A binder for this site on the DhaL domain-containing protein from Pseudomonadota faced a problem of mixed chemistry. The largely helical surface combines glycine, alanine, leucine and valine with long polar and charged side chains, so a partner had to cover nonpolar atoms while accommodating groups that are costly to remove from water.

The target sequence was: MHDADGVQAAARTLNAESVRRAARVAQDVFSGPLEQTLNEADGRLGDGDTGVTLRRVFARVHAAAQETGGDLGELLGACGRAAAGATGSSLGTLCAVAMLQAGKACSGRTDLPWRDLGGLLQSLVPPLLERGQTQLGDKTVLDMLHAVAQAIANLDEPAAQARAAHAAARQTLDAFRGRPCRIGRARMFGERSVGMDDPGMLALAGLIAALDA

The starting design, a 67-residue minibinder that met the target with two helices, was: MSEREEMNRERAKLALDHVIFAIILIARAAEKIEKYIEEGDPEDRREGKMLLGFASELLENAVRLLQ

This is the structural model for those sequences.
Amino acid sequence: MHDADGVQAAARTLNAESVRRAARVAQDVFSGPLEQTLNEADGRLGDGDTGVTLRRVFARVHAAAQETGGDLGELLGACGRAAAGATGSSLGTLCAVAMLQAGKACSGRTDLPWRDLGGLLQSLVPPLLERGQTQLGDKTVLDMLHAVAQAIANLDEPAAQARAAHAAARQTLDAFRGRPCRIGRARMFGERSVGMDDPGMLALAGLIAALDA
Amino acid sequence: MSEREEMNRERAKLALDHVIFAIILIARAAEKIEKYIEEGDPEDRREGKMLLGFASELLENAVRLLQ
């Protein structure tokens, strides 16, 4: 059976349905095989629960995204609130803060031109670094977010953005794999962290790969 | 006239989300600081400071949203 149910070209702007679709993809990817991959990566350097944590976070984010109307600010704010309620981990906290900041940036908007997505993501990075007491180069999810934001900064089509983000995510994982962790509890492992991917970077890369599918 | 009032109420809803999470982060920061006082692990002190930094950002956002 050929289902012609309206699989259509990406929306002309990033709108509420774009956010809901991304939340649905995130729920799917973090409740699938990536969960085990993230737990294993985290178990080498941390508590071994990153995958479990992100599965819980994004199940709640998806539910909030499906149930929330209003403008993009209200929608992203609800997602951030749902993430905040789901976890006390550092990565989950960062996700919640990032969503709340994106919500503030989008307050009053029903949509965002796709060409503005890179700028939005770029705008999140400096305050997260400053308040999180980290720097680019420390081998964190913010290195990945920065690289992705840079890669899509001058693109105006979501398919091209997804491809560029996916390539940047792979390149960033590769670039940081040979480097030691510089921050957090993983810092205590020093050179033993060389050759291992950061669980937060893996998580964002996995989501981006799913959005490019 | 009611457009301005509607916009103010929408921004207040978002501001409330920021305030609520800031309160959560402050409470978690207090726990980390208390643990550092008791046990002396510098990472607990760093984490407490980080949580306070995020809380401060969220509160500043809330003030701006209520302007």
């Amino acid at each position: 059976m050929h289902d012609a149910d309206g699989v259509q070209a990406a929306a002309r702007t990033l709108n509420a349905e774009s956010v809901r679709r991304a939340a649905r993809v995130a729920q799917d990817v973090f409740s699938g095989p990536l969960e085990q991959t993230l737990n294993e990566a985290d178990g080498r350097l941390g508590d071994g629960d990153t995958g479990v944590t992100l599965r819980r976070v994004f199940a709640r984010v998806h539910a909030a995204a499906q149930e929330t109307g209003g403008d993009l600010g209200e929608l992203l704010g609800a997602c951030g609130r749902a993430a905040a309620g789901a976890t006390g981990s550092s990565l989950g906290t960062l996700c919640a803060v990032a969503m709340l900041q994106a919500g503030k940036a989008c307050s009053g908007r029903t949509d965002l031109p796709w060409r503005d997505l890179g700028g939005l993501l770029q705008s999140l990075v400096p305050p997260l670094l400053e308040r999180g007491q980290t720097q680019l180069g420390d081998k964190t999810v913010l290195d990945m977010l920065h690289a992705v934001a840079q890669a899509i900064a001058n693109l105006d089509e979501p398919a091209a953005q997804a491809r560029a983000a996916h390539a940047a995510a792979r390149q960033t994982l590769d670039a940081f794999r040979g480097r030691p962790c510089r921050i957090g509890r993983a810092r205590m492992f020093g050179e033993r962290s060389v050759g291992m991917d950061d669980p937060g970077m893996l998580a964002l890369a996995g989501l981006i790969a799913a959005l490019d599918a | 006239m009611s457009e301005r009032e509607e916009m103010n109420r929408e921004r207040a809803k978002l501001a409330l989300d920021h305030v609520i999470f800031a309160i959560i982060l402050i409470a978690r920061a207090a726990e980390k600081i208390e643990k550092y006082i008791e046990e002396g692990d510098p990472e607990d002190r760093r984490e407490g400071k980080m949580l306070l930094g995020f809380a401060s950002e969220l509160l500043e956002n809330a003030v701006r949203l209520l302007q």

All structures and outcomes described here were computed, and no affinity was measured. Each variant was compared with the parent sequence, meaning the best design up to that point, initially the starting design.

The double substitution D17K+L58A was predicted to leave the binder holding the target far less tightly. In the first helix, binder D17 had formed a salt bridge with target R81, and lysine placed a positive charge against that arginine instead. In the second helix, binder L58 had rested on target L100, whereas alanine made no stable contact. Both repulsion and lost packing were plausible causes, but their effects could not be separated. Neither substitution was kept.

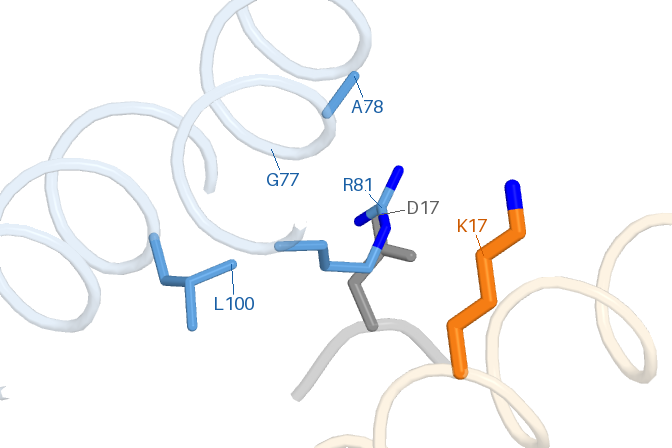
D17K near target G77, A78, R81 and L100, with the old side chain in gray, the new one in orange and target residues in blue. Here and below, any dashes link polar atoms that lie close in one sampled model; the description keeps to bonds found in a majority of the models.

The binder bearing E47N+N61Y was expected to adhere far worse than the parent sequence and was set aside. Both positions lay in the second helix, where binder E47 had paired with target R185 and binder N61 had lain against target K104. The variant could not be placed reliably on the target, so its contacts were unknown. Loss of the charge, the bulk of tyrosine, or both may have been responsible.

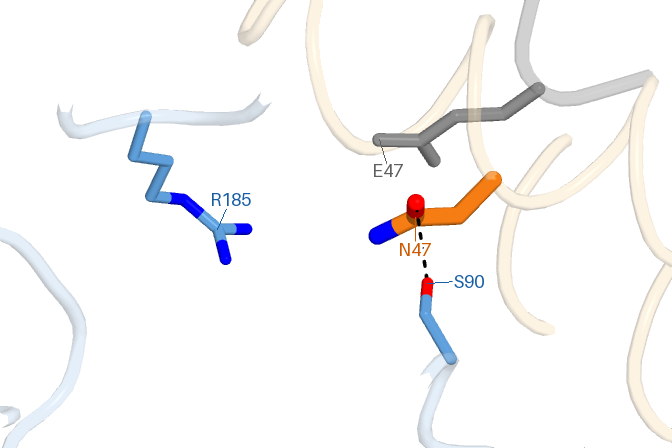
E47N with target S90 and R185.

For L14V, the computed binding outlook was negative, and leucine was retained. From the first helix, binder L14 had packed against target G103 and K104, while valine only grazed target G73, K104 and S107. Binder H18 gained a contact with target K104, evidently without compensating. Because glycine offers no side chain to meet a partner halfway, this patch probably needed the longer reach of leucine.

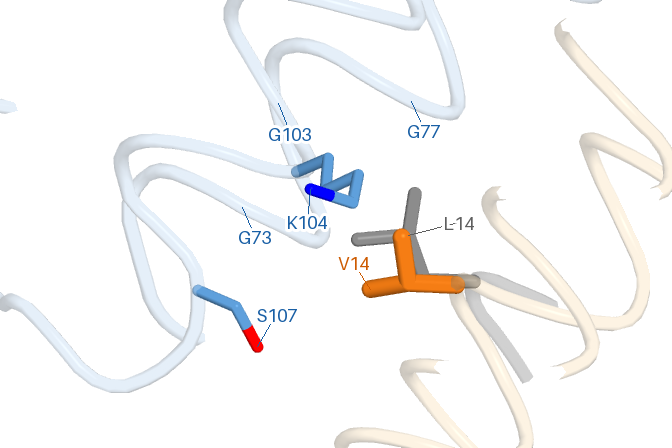
L14V among target G73, G77, G103, K104 and S107.

The predicted effect of L65S was much weaker binding, and it was not carried forward. Near the end of the second helix, binder L65 had leaned on target K104, but serine found no lasting partner. Binder L14 also lost its contact with target K104, and binder F21 its contact with target T93. The cost may therefore have reflected a wider loosening of the interface as well as the local loss.

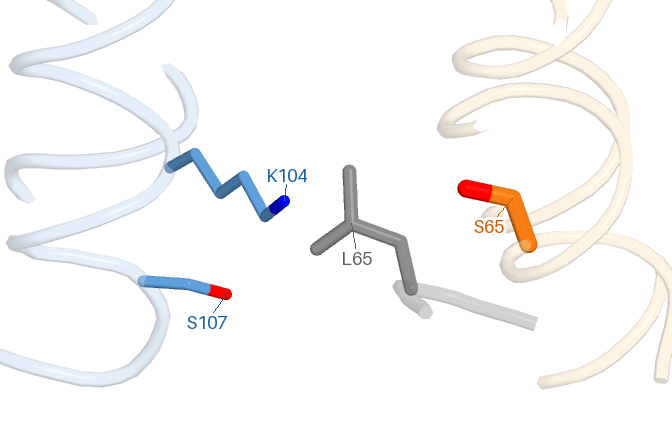
L65S beside target K104 and S107.

According to the prediction, L14D left the binder far less tightly bound, so the parent sequence stood. The packing of leucine on target G103 and K104 gave way to a complex too uncertain to interpret. Aspartate is short and costly to dehydrate, and together with the valine result this suggested a need for both length and nonpolar character at binder position 14.

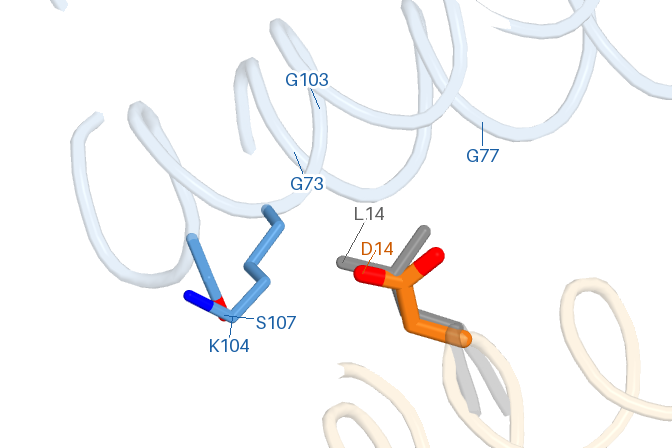
L14D, with the variant laid onto the earlier design's pose, near target G73, G103, K104 and S107.

The binder carrying D17F was predicted to adhere about as well as the parent sequence, which remained in place. Phenylalanine gave up the salt bridge to target R81 but packed against target R81, A84 and L100. Elsewhere, binder H18 lost its hydrogen bond to the backbone of target L100, while binder S56 and N61 gained hydrogen bonds to target R131 and K104, respectively. The gains apparently balanced the losses, implying that an acid at position 17 was replaceable.

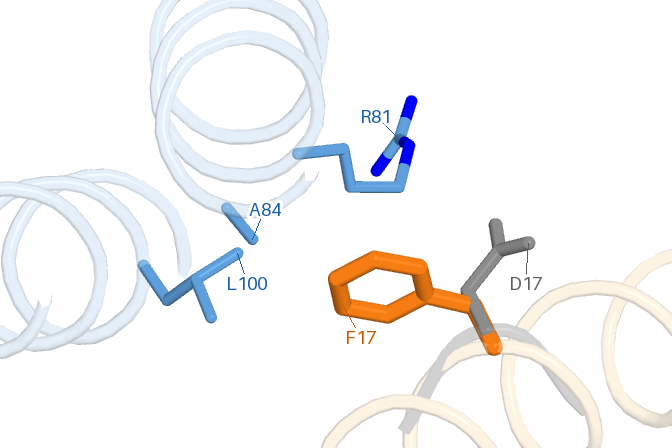
D17F, with the old binder laid onto the new pose, against target R81, A84 and L100.

The modelled outlook for L58I was strongly negative, and the substitution was dropped. Binder L58 had contacted target L100, but no dependable arrangement emerged for the variant. Isoleucine matches leucine in size while branching closer to the backbone, so the result pointed to a requirement for shape, or for leucine's greater comfort in a helix, beyond hydrophobicity alone.

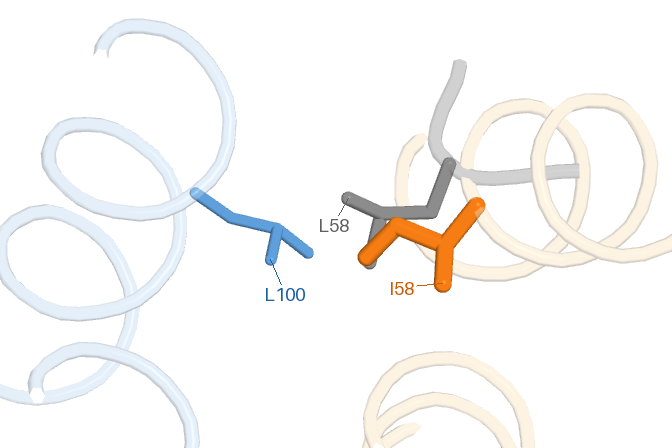
L58I next to target L100.

The expected effect of R28H+L65K was neither stronger nor weaker binding, and the pair was not adopted. In the first helix, binder R28 had hydrogen-bonded to the backbone of target T87. Histidine kept that bond, added one to the backbone of target A84 and packed against target T87 and G88. Lysine at binder position 65, like serine before it, lost hold of target K104. Either histidine offset that loss or lysine was better tolerated than serine, perhaps because it favors helices.

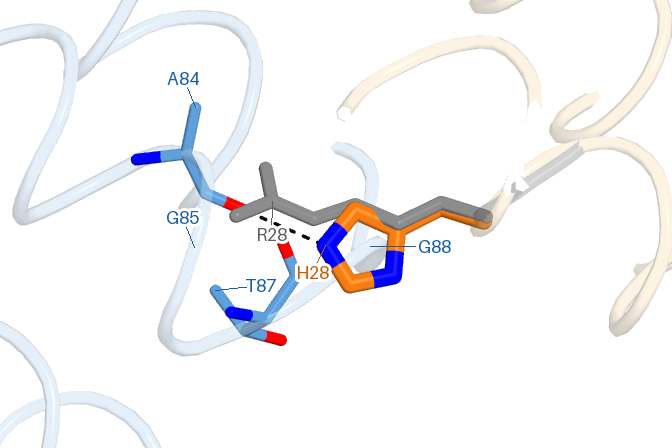
R28H, with the old binder laid onto the new pose, beside target A84, G85, T87 and G88.

K49R was predicted to leave binding about as tight as before, and lysine stayed. Either side chain at this second-helix position lay against target Q133, although the variant lost the packing of binder E43 on target R185. Exchanging one long cation for another seemed to matter little beside a neutral glutamine.

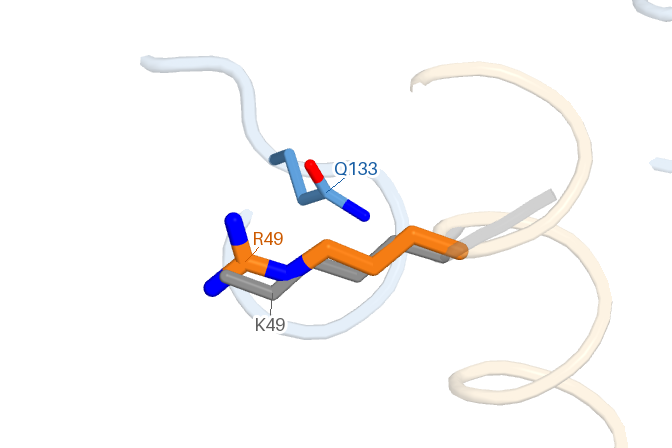
K49R alongside target Q133.

The binder bearing G53S was computed to hold the target less well than the parent sequence and was discarded. Binder G53, in the second helix, had only brushed target R131, whereas serine packed against it and formed a hydrogen bond through its own backbone. These added contacts did not explain the decline.

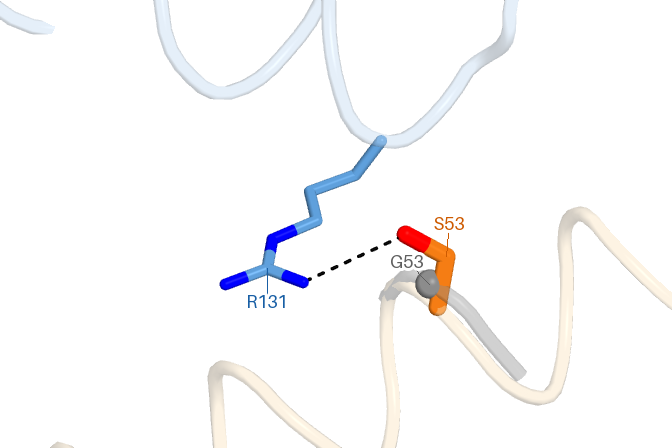
G53S facing target R131.

For E43N+G53Q, the predicted outlook was much poorer binding, and neither substitution was retained. Early in the second helix, binder E43 had packed against target R185 and formed a salt bridge with target R187, while binder G53 had scarcely met target R131. The variant had no trustworthy placement. Both replacements of G53 were consistent with a preference for minimal bulk there, but here the lost charge could equally have contributed.

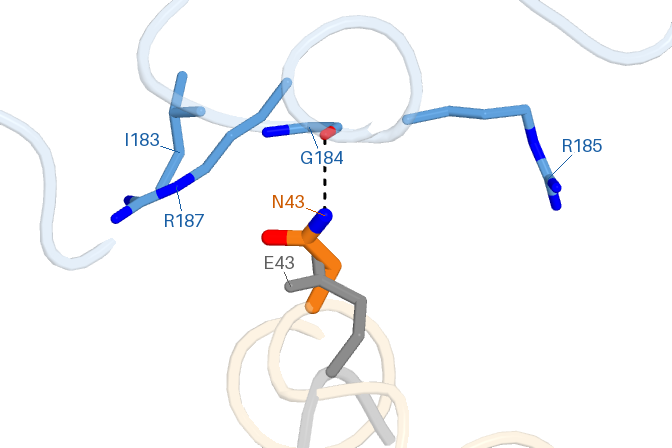
E43N near target I183, G184, R185 and R187.

The computed effect of D44Y+E57W was essentially unchanged binding, so the parent sequence was kept. In the second helix, tyrosine gave up the salt bridge from binder D44 to target R185 and found no steady replacement, and binder E47 also parted from that arginine. Binder E57 had formed a hydrogen bond with target Q101 and a salt bridge with target R131, whereas tryptophan spread over target V97, Q101, P127, L128 and R131. Broader packing may have repaid the lost polar interactions.

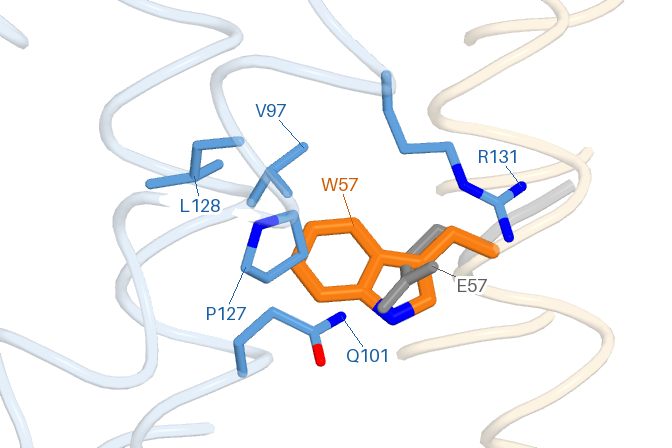
E57W among target V97, Q101, P127, L128 and R131.

E10R was predicted to leave the binder more tightly bound, and this variant became the parent sequence. In the first helix, binder E10 had sat close to the like charge of target D71. Arginine instead packed against target E74 and formed a salt bridge with it. Reversing the charge probably turned a repulsion into an attraction at this acidic edge of the site.

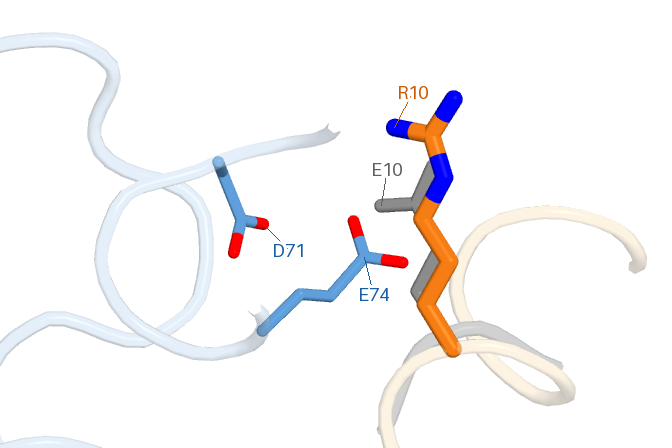
E10R with target D71 and E74.

The binder bearing R64D was expected to adhere better than its parent sequence, and the substitution was carried forward with E10R. Late in the second helix, binder R64 had touched target K104 despite their shared positive charge. Aspartate preserved the packing and added a salt bridge, although binder R28 lost a contact with target G88. Charge complementarity again offered the simplest explanation.

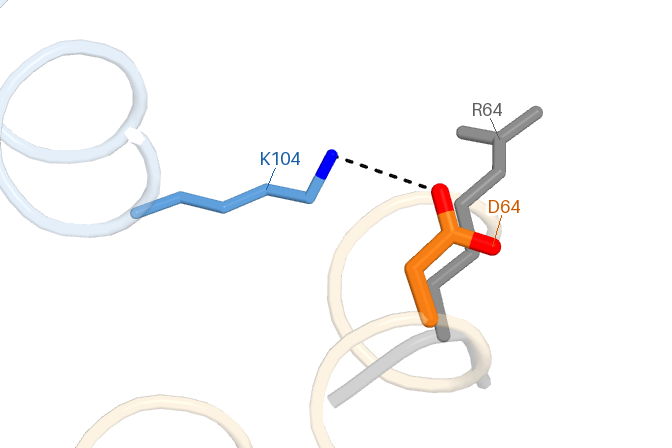
R64D beside target K104.

The modelled binding outlook for F21V+E57L was positive, and both substitutions joined the parent sequence. In the first helix, binder F21 had covered target A84, T93, A96, V97 and L100, while the smaller valine settled against target R81, A84 and L100. Leucine at binder position 57 traded the salt bridge with target R131 for packing against target Q101, P127 and R131, and binder S56 gained a hydrogen bond to that arginine. The helices may have seated more comfortably as a result, but neither substitution could be credited alone.

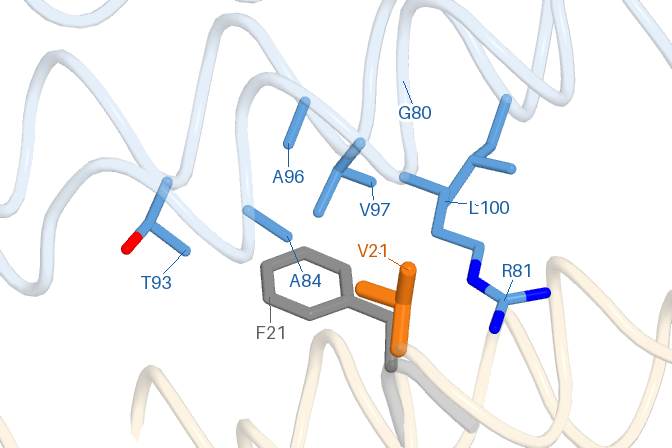
F21V near target R81, A84, T93, A96, V97 and L100.

The best design overall carried E10R+F21V+E57L+R64D. It was predicted to bind far better than the starting design, with a confidently modelled interface.

Its sequence was: MSEREEMNRRRAKLALDHVIVAIILIARAAEKIEKYIEEGDPEDRREGKMLLGFASLLLENAVDLLQ

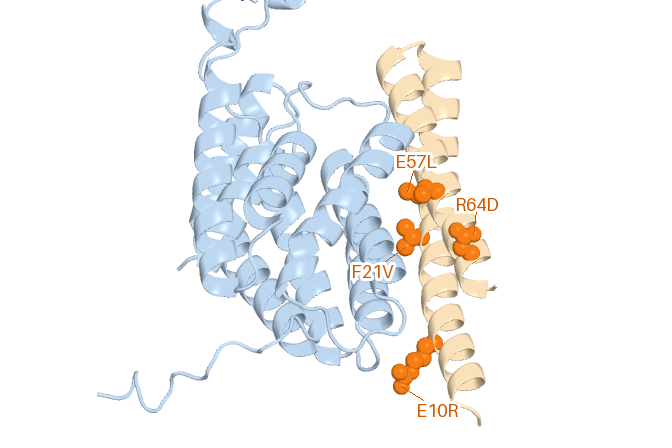
The whole final complex, with the target in pale blue, the binder in pale orange and side chains that differ from the start as orange spheres.

Taken together, the predictions favored a nonpolar center bordered by matched charges. Leucine was preferred at binder position 14, against target G73 and G103, and at position 58, against target V97 and L100. It was also the safest choice at position 65, beside target K104. Valine at binder position 21 and leucine at 57 were favored as a pair. Binder H18, L25, M50 and F54 contributed further packing, although none was varied. Around this center, the favored binder offered a cation at position 10 to target E74 and an anion at position 64 to target K104, while retaining salt bridges from its D17 and E60 to target R81 and R131 and hydrogen bonds from its R28 to the target backbone. Binder position 17 also tolerated phenylalanine, and position 49 arginine. The predictions argued against like charges facing each other across the interface, shorter or acidic side chains at binder position 14, isoleucine at 58, serine at 65 and the enlargement of glycine 53.